The starting design is a 94-residue minibinder that rests its first and third helices against the endoribonuclease YbeY from candidate phyla bacteria. All structures and outcomes here are computed rather than measured, so real binding may differ.

Target sequence: MKVNIFNQSDYASVDKKRINSLIRKVVKGEGFQLANLNIVITDNNYLKKLNKMFFKKNRPTNVISFNMDEVCEIYVSRDKVKDTKDLYYYIIHGLLHIIGYDHRNKEEVKIMENKCLKYLEYIK

Starting binder: MKYDSESLALWIQKALMVLGKAFQEFLEKNKEIDEEEARKLVKKLYKEVTKKSPDEYEKFAKPIMLSVVKKMKEHDDDANDKDYDILLKVIKEL

Predicted starting complex, target first:
Amino acid sequence: MKVNIFNQSDYASVDKKRINSLIRKVVKGEGFQLANLNIVITDNNYLKKLNKMFFKKNRPTNVISFNMDEVCEIYVSRDKVKDTKDLYYYIIHGLLHIIGYDHRNKEEVKIMENKCLKYLEYIK
Amino acid sequence: MKYDSESLALWIQKALMVLGKAFQEFLEKNKEIDEEEARKLVKKLYKEVTKKSPDEYEKFAKPIMLSVVKKMKEHDDDANDKDYDILLKVIKEL
Repeated sequence: MKVNIFNQSDYASVDKKRINSLIRKVVKGEGFQLANLNIVITDNNYLKKLNKMFFKKNRPTNVISFNMDEVCEIYVSRDKVKDTKDLYYYIIHGLLHIIGYDHRNKEEVKIMENKCLKYLEYIK
Repeated sequence: MKYDSESLALWIQKALMVLGKAFQEFLEKNKEIDEEEARKLVKKLYKEVTKKSPDEYEKFAKPIMLSVVKKMKEHDDDANDKDYDILLKVIKEL
């Protein structure tokens, strides 16, 4: 499994080793296989444009993910990251979407939130 | 030749914008899509996305198109699933 982290924002420091460890913990815990994952941290209009194209009615999102088979991508808005906990939360959230979790009803929201909090506790 | 991971990610970002806009406009202009017009669009977009790109990136064009249309379908509450299924079918035929 290959993980690449591209910081296209003014966010200061990204601990790539810790993010790698977090991602490996999540995919192992979920029994998921992933070949290539790109994490893109952006601070500009790009994520707003994506949101407008895909979530035009209701969903300002802090993270968008795409499963493109051999490559998966997670886009994280720098504007919504106050500290490293926010960054890790959005990465976990995006990864759970790639794995197949969603939050369209109250039960799915609870499952998604509980898993995010579980994996977030791992990283301390 | 191996591809550089950052160059591929930048190319995907551009492809997502081009494809997202084009599929959104096509779906908005047609109250019921015609399969042959969908084929013309998909072939045109494939050429547009892969034109001037490194040859090793061409294998990602089809998965990106599928991901774009699937993402639109998942988040369109008013969706005519038939229209999305026609686009997915046509993309799979590439």

On binder helix 1, E6 and A9 lie against target F6, while I12, Q13 and L16 cover a strand surface that includes target F66, M68, E73 and Y75. Binder M17 reaches a target helix at Y46, K49 and M53. On helix 3, K59 forms a salt bridge with target E70, and residues from F60 to H75 run across target V71, M68, F54 and F55.

Each candidate makes changes to the parent, the best binder so far.

## Candidate 1

Problem: Should L16E with K21F be a priority to make?

Solution: No, predicted binding falls. Binder E16 keeps leucine's contact with target F66 and hydrogen-bonds to target Y75, but brings a negative charge near target E73. That repulsion may outweigh the new packing of binder F21 against target M53.

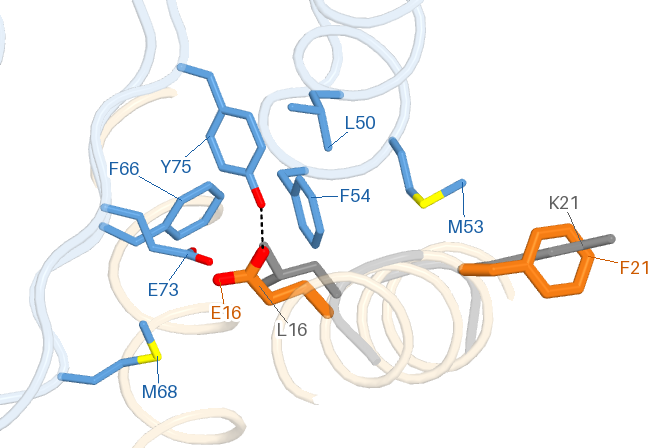
L16E and K21F near target M53, F66, E73 and Y75, with old side chains gray, new ones orange and target residues blue. Each close-up shows one of several predicted models, with close polar atoms joined by dashes; the text follows the consensus of the predictions, so the two can differ.

## Candidate 2

Problem: Do E6F and D78Q enhance binding?

Solution: No, modelled binding is essentially unaltered. Phenylalanine lies against target F6 as glutamate does, with no evident benefit from pairing the rings. Binder position 78, in a loop, has no lasting target contact either way.

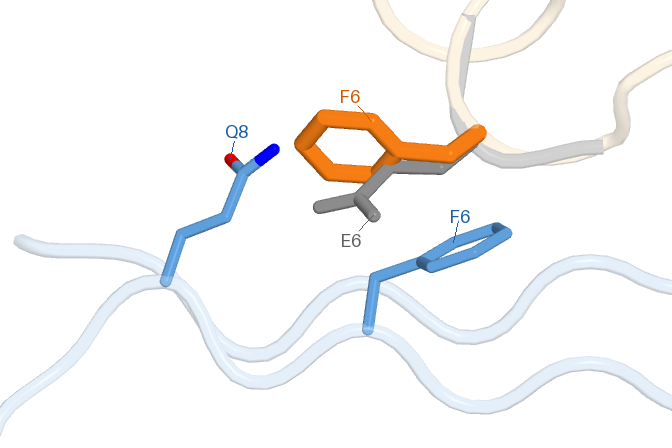
E6F beside target F6 and Q8.

## Candidate 3

Problem: How do A9Q and I12W alter the interaction?

Solution: The predicted interaction is diminished. Binder Q9 adds hydrogen bonds to target N38, E73 and Y75, and binder W12 reaches target V71. However, binder S67 loses its hydrogen bond to the backbone of target N67, so the added bulk may unsettle helix 3.

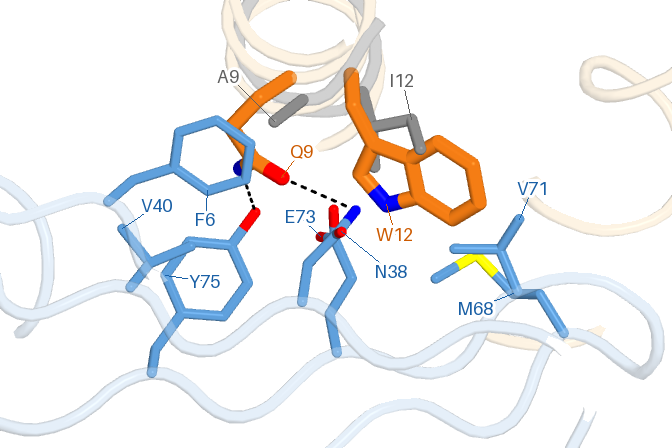
A9Q and I12W among target N38, V71, E73 and Y75.

## Candidate 4

Problem: Do F60N and P63V deserve priority?

Solution: No, binding is expected to fall. Binder V63 keeps proline's contact with target M68 and adds D69, but binder N60 gives up the ring's packing against target V71 and only grazes E70. Losing that hydrophobic contact is a plausible cause.

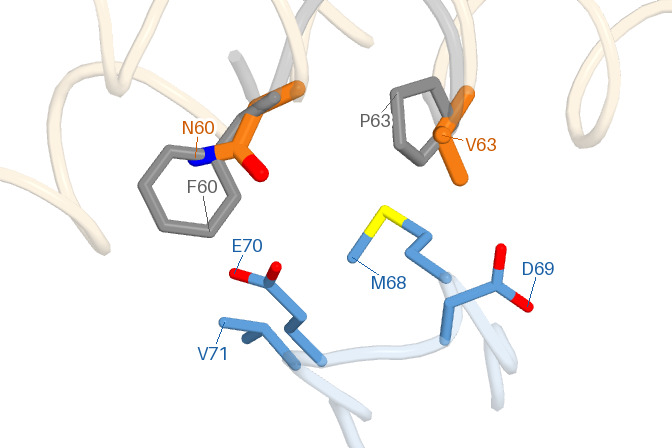
F60N and P63V along target M68, D69, E70 and V71.

## Candidate 5

Problem: Is binding enhanced by M72L with H75N?

Solution: No, it is predicted to stay about the same. Leucine takes over the contact with target F54, and asparagine the one with target F55. This end of helix 3 seems to tolerate replacements of similar size.

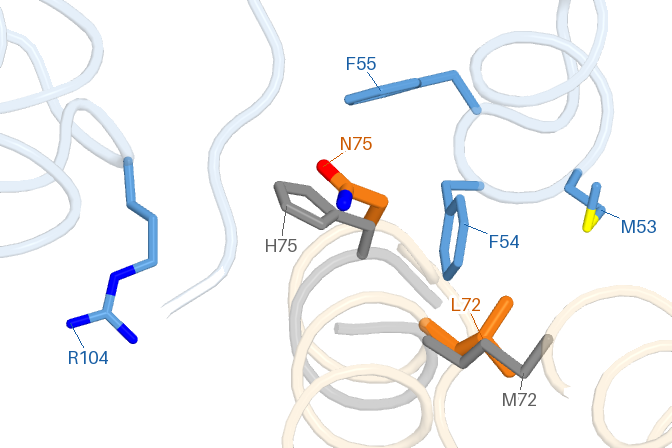
M72L and H75N beside target F54 and F55.

## Candidate 6

Problem: What do L8Q and H75F do to the interaction?

Solution: They weaken it in the prediction. Binder position 8 stays at the fringe, while F75 keeps the contact with target F55 and extends to target R59. Binder S67 loses its hydrogen bond, which may matter more, though neither change can be singled out.

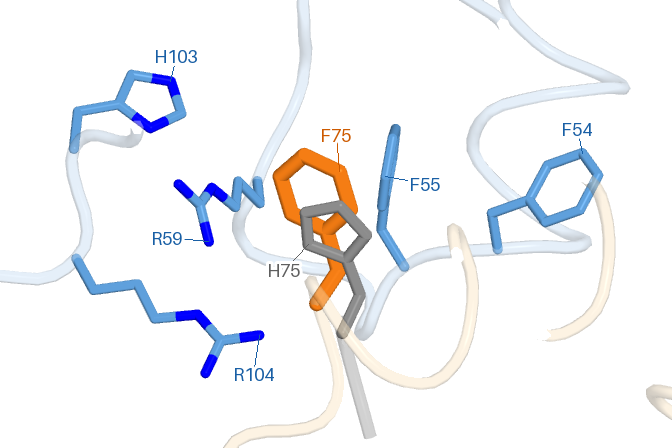
H75F near target F55 and R59.

## Candidate 7

Problem: Is L16E with K59L worth prioritizing?

Solution: No, predicted binding falls sharply. No reliable bound arrangement emerges, so the new contacts are unknown. Probably the costs compound: glutamate replaces a leucine that covers target F66 and Y75, and binder L59 cannot form a salt bridge with target E70.

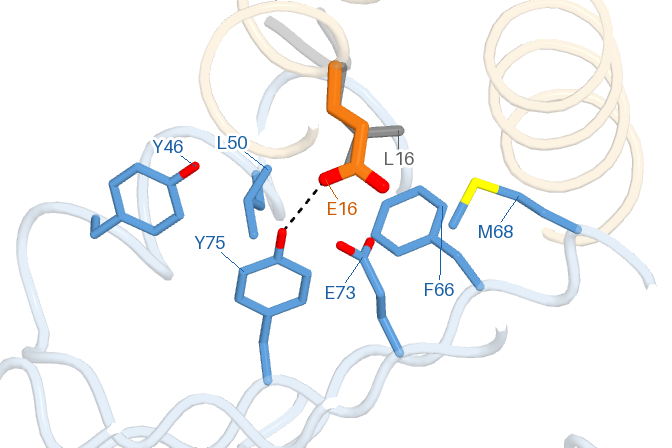
L16E with target F66, E73 and Y75.

## Candidate 8

Problem: Do P63F and D78Y strengthen binding?

Solution: No, computed binding is diminished. Binder F63 touches target D69 as well as M68, and position 78 still finds no stable partner. These contacts do not explain the decline.

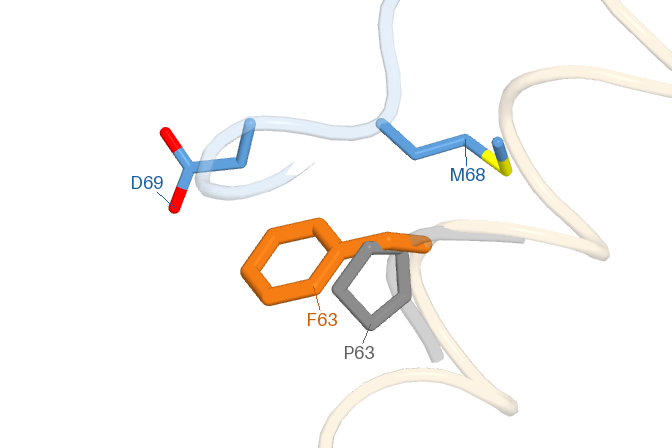
P63F beside target M68 and D69.

## Candidate 9

Problem: How do L10I and L16F affect the interaction?

Solution: The modelled interaction weakens. Binder position 10 loses a faint contact with target Q8, while F16 retains target F66 and Y75 and adds M68. The binder's S67 hydrogen bond disappears, suggesting that the ring may crowd a site where leucine fits.

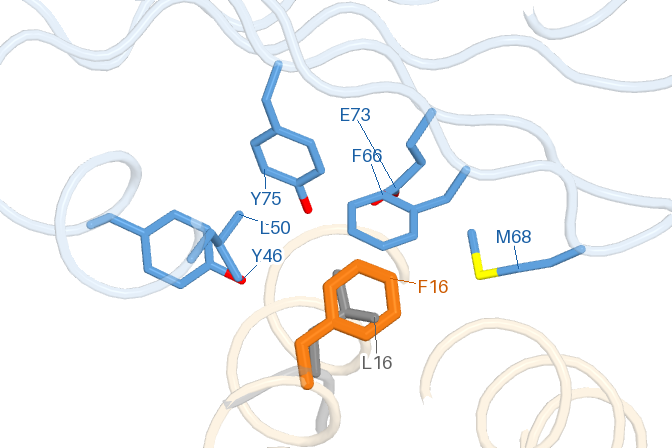
L16F among target F66, M68 and Y75.

## Candidate 10

Problem: Should L8M with G20V move up the list to make?

Solution: No, expected binding drops. Binder M8, like leucine, only brushes target V71. Binder V20 presses against target M53 and F54, where glycine hardly reaches, but the binder's K59 salt bridge and S67 hydrogen bond are lost. Filling this gap may shift the whole binder.

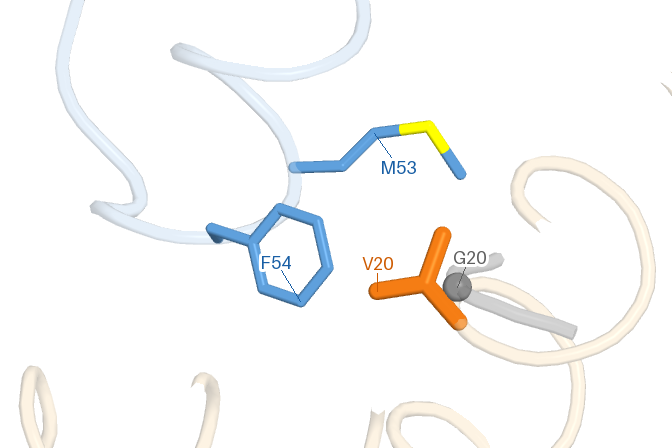
G20V facing target M53 and F54.

## Candidate 11

Problem: Is binding improved by S5P with H75N?

Solution: No, predicted binding is essentially unchanged. Proline trades serine's hydrogen bond to target K2 for packing against target N4, and asparagine preserves the contact with target F55. The exchange appears roughly even.

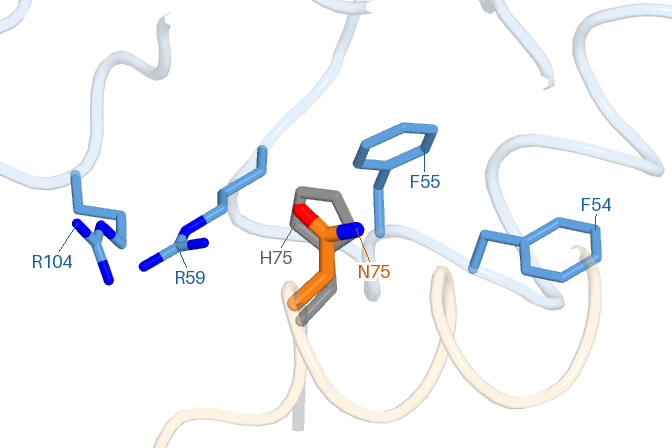
H75N near target F54 and F55.

## Candidate 12

Problem: What effect do E6W and L8A have on the interaction?

Solution: It is predicted to weaken. Tryptophan keeps the contact with target F6, while alanine loses leucine's light touch on target V71. Contacts appear elsewhere, including a salt bridge from binder D77 to target K57, so the cause is unclear.

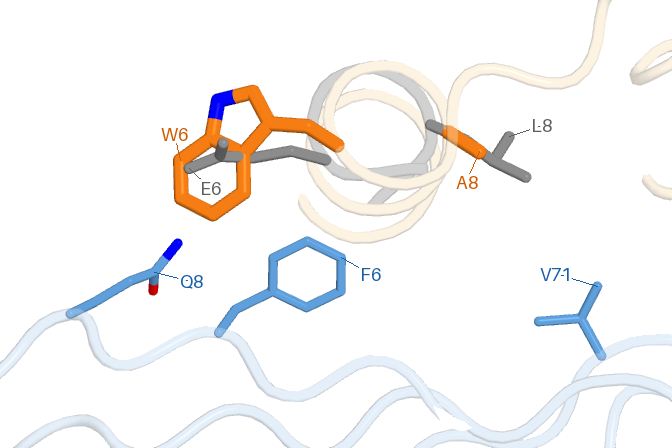
E6W and L8A with target F6, Q8 and V71.

## Candidate 13

Problem: Should M17L with K59R be a priority?

Solution: Yes, predicted binding rises, and this becomes the parent. Binder L17 meets target Y46, K49 and M53 as methionine does, and binder R59 keeps the salt bridge to target E70. The partners are the same, so any explanation is tentative: leucine has less flexibility to lose on binding, and arginine may pair better with the carboxylate.

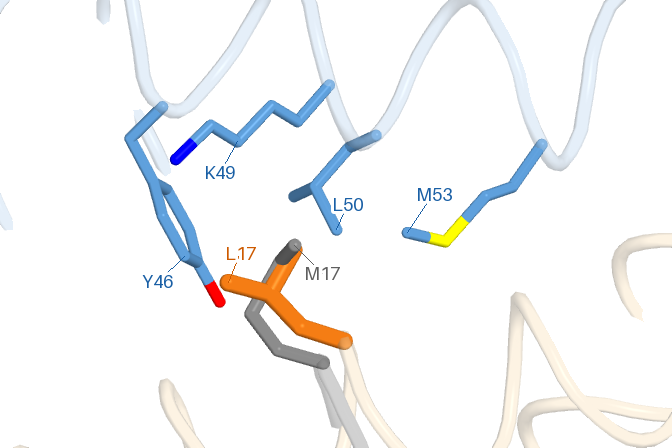
M17L against target Y46, K49 and M53.

## Candidate 14

Problem: Do I12L and L17M enhance binding?

Solution: No, modelled binding is diminished. Binder L12 keeps isoleucine's contacts with target M68 and E73, and the restored methionine even adds target L50. The result fits a preference for leucine at 17, but the altered branching at 12 could also be responsible.

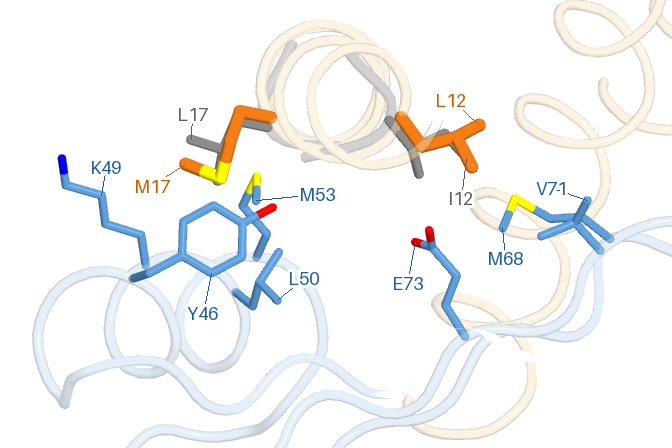
I12L and L17M with target Y46, L50, M53, M68 and E73.

## Candidate 15

Problem: How do E6D and R59Q alter the interaction?

Solution: The predicted interaction is greatly diminished. Binder D6 still meets target F6, but neutral Q59 loses the salt bridge to target E70. The binder's F60 contact with that glutamate and its S67 hydrogen bond also vanish, suggesting that the charge pair helps anchor helix 3.

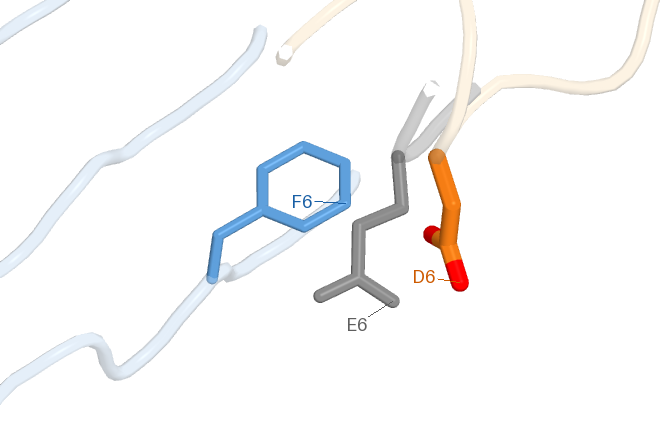
E6D beside target F6.

## Candidate 16

Problem: Are L17S and M72G worth prioritizing?

Solution: No, computed binding falls. Serine only skims target Y46, K49 and M53, and glycine scarcely reaches target F54. Both changes strip hydrophobic packing from the same target helix, which likely explains the loss.

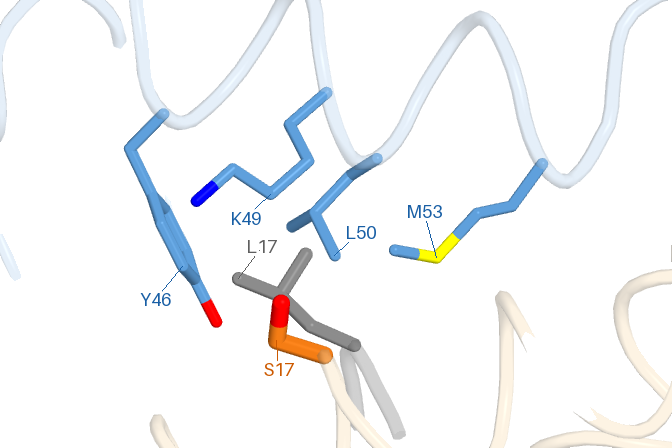
L17S facing target Y46, K49 and M53.

## Candidate 17

Problem: Is binding enhanced by S5P with A9S?

Solution: Yes, it is predicted to be enhanced, and both changes join the parent. Binder position 5 makes only glancing contacts before and after. Binder S9 keeps alanine's packing against target F6 and adds a hydrogen bond to target E73 with little extra bulk. That bond is the likelier source of the gain, although A9S is not tested alone.

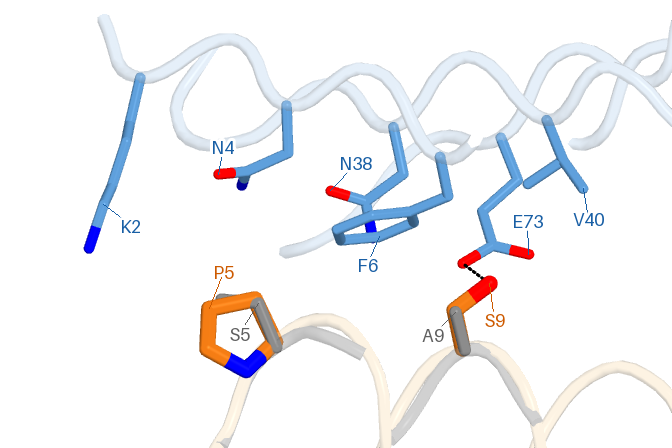
S5P and A9S near target N4, F6 and E73.

## Candidate 18

Problem: What do L8W and G20I do to the interaction?

Solution: They weaken the modelled interaction severely. Light contacts become full packing, with tryptophan on target V71 and isoleucine on target M53 and F54. However, binder V68 loses its hold on target F54. As with G20V, bulk at position 20 may displace helix 3, though both candidates also change position 8.

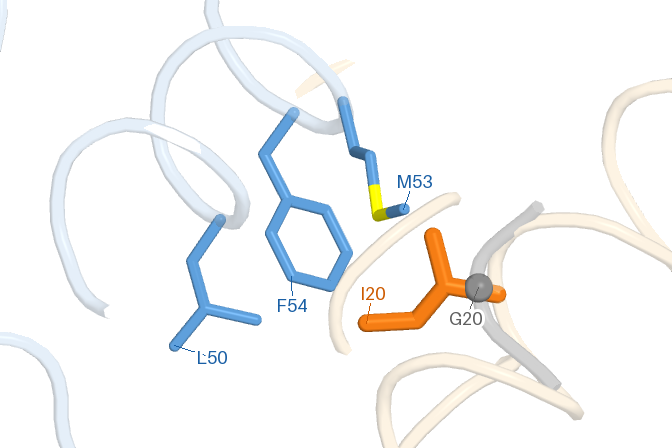
G20I beside target L50, M53 and F54.

## The final design

The best design is candidate 17, which carries S5P, A9S, M17L and K59R. Its predicted binding is far better than that of the start, and its interface is modelled with confidence.

Final binder: MKYDPESLSLWIQKALLVLGKAFQEFLEKNKEIDEEEARKLVKKLYKEVTKKSPDEYERFAKPIMLSVVKKMKEHDDDANDKDYDILLKVIKEL

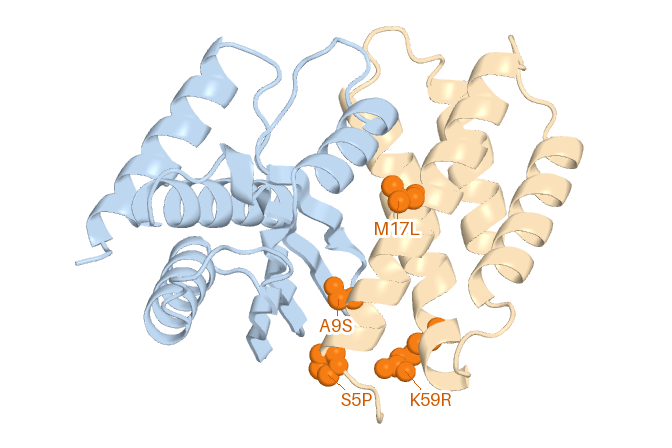
The final complex, with the target pale blue, the binder pale orange and the side chains that differ from the start as orange spheres.

## What this target wants

The predictions favor a positive charge at binder position 59, opposite target E70, with arginine in the best design. Both candidates that remove this charge fare far worse, though each carries another change.

On helix 1, they favor medium-sized aliphatic side chains: I12 against target M68 and E73, L16 against target F66 and Y75, and L17 against target Y46, K49 and M53. A small hydrogen-bond donor at position 9 appears to suit target E73.

On helix 3, they favor keeping F60 on target V71, P63 and I64 on target M68, and hydrophobic residues at binder positions 68 and 72 on target F54. The hydrogen bond from binder S67 to the backbone of target N67 looks worth preserving, since many poorer candidates lose it.

The predictions argue against an acid at binder position 16, against shrinking the hydrophobic side chains at 17, 60 and 72 to polar residues or glycine, and against added bulk at 12, 16, 20 and 63. Because the changes come in pairs, these assignments are inferences. Overall, the predictions favor keeping both helices seated over adding contacts with larger side chains.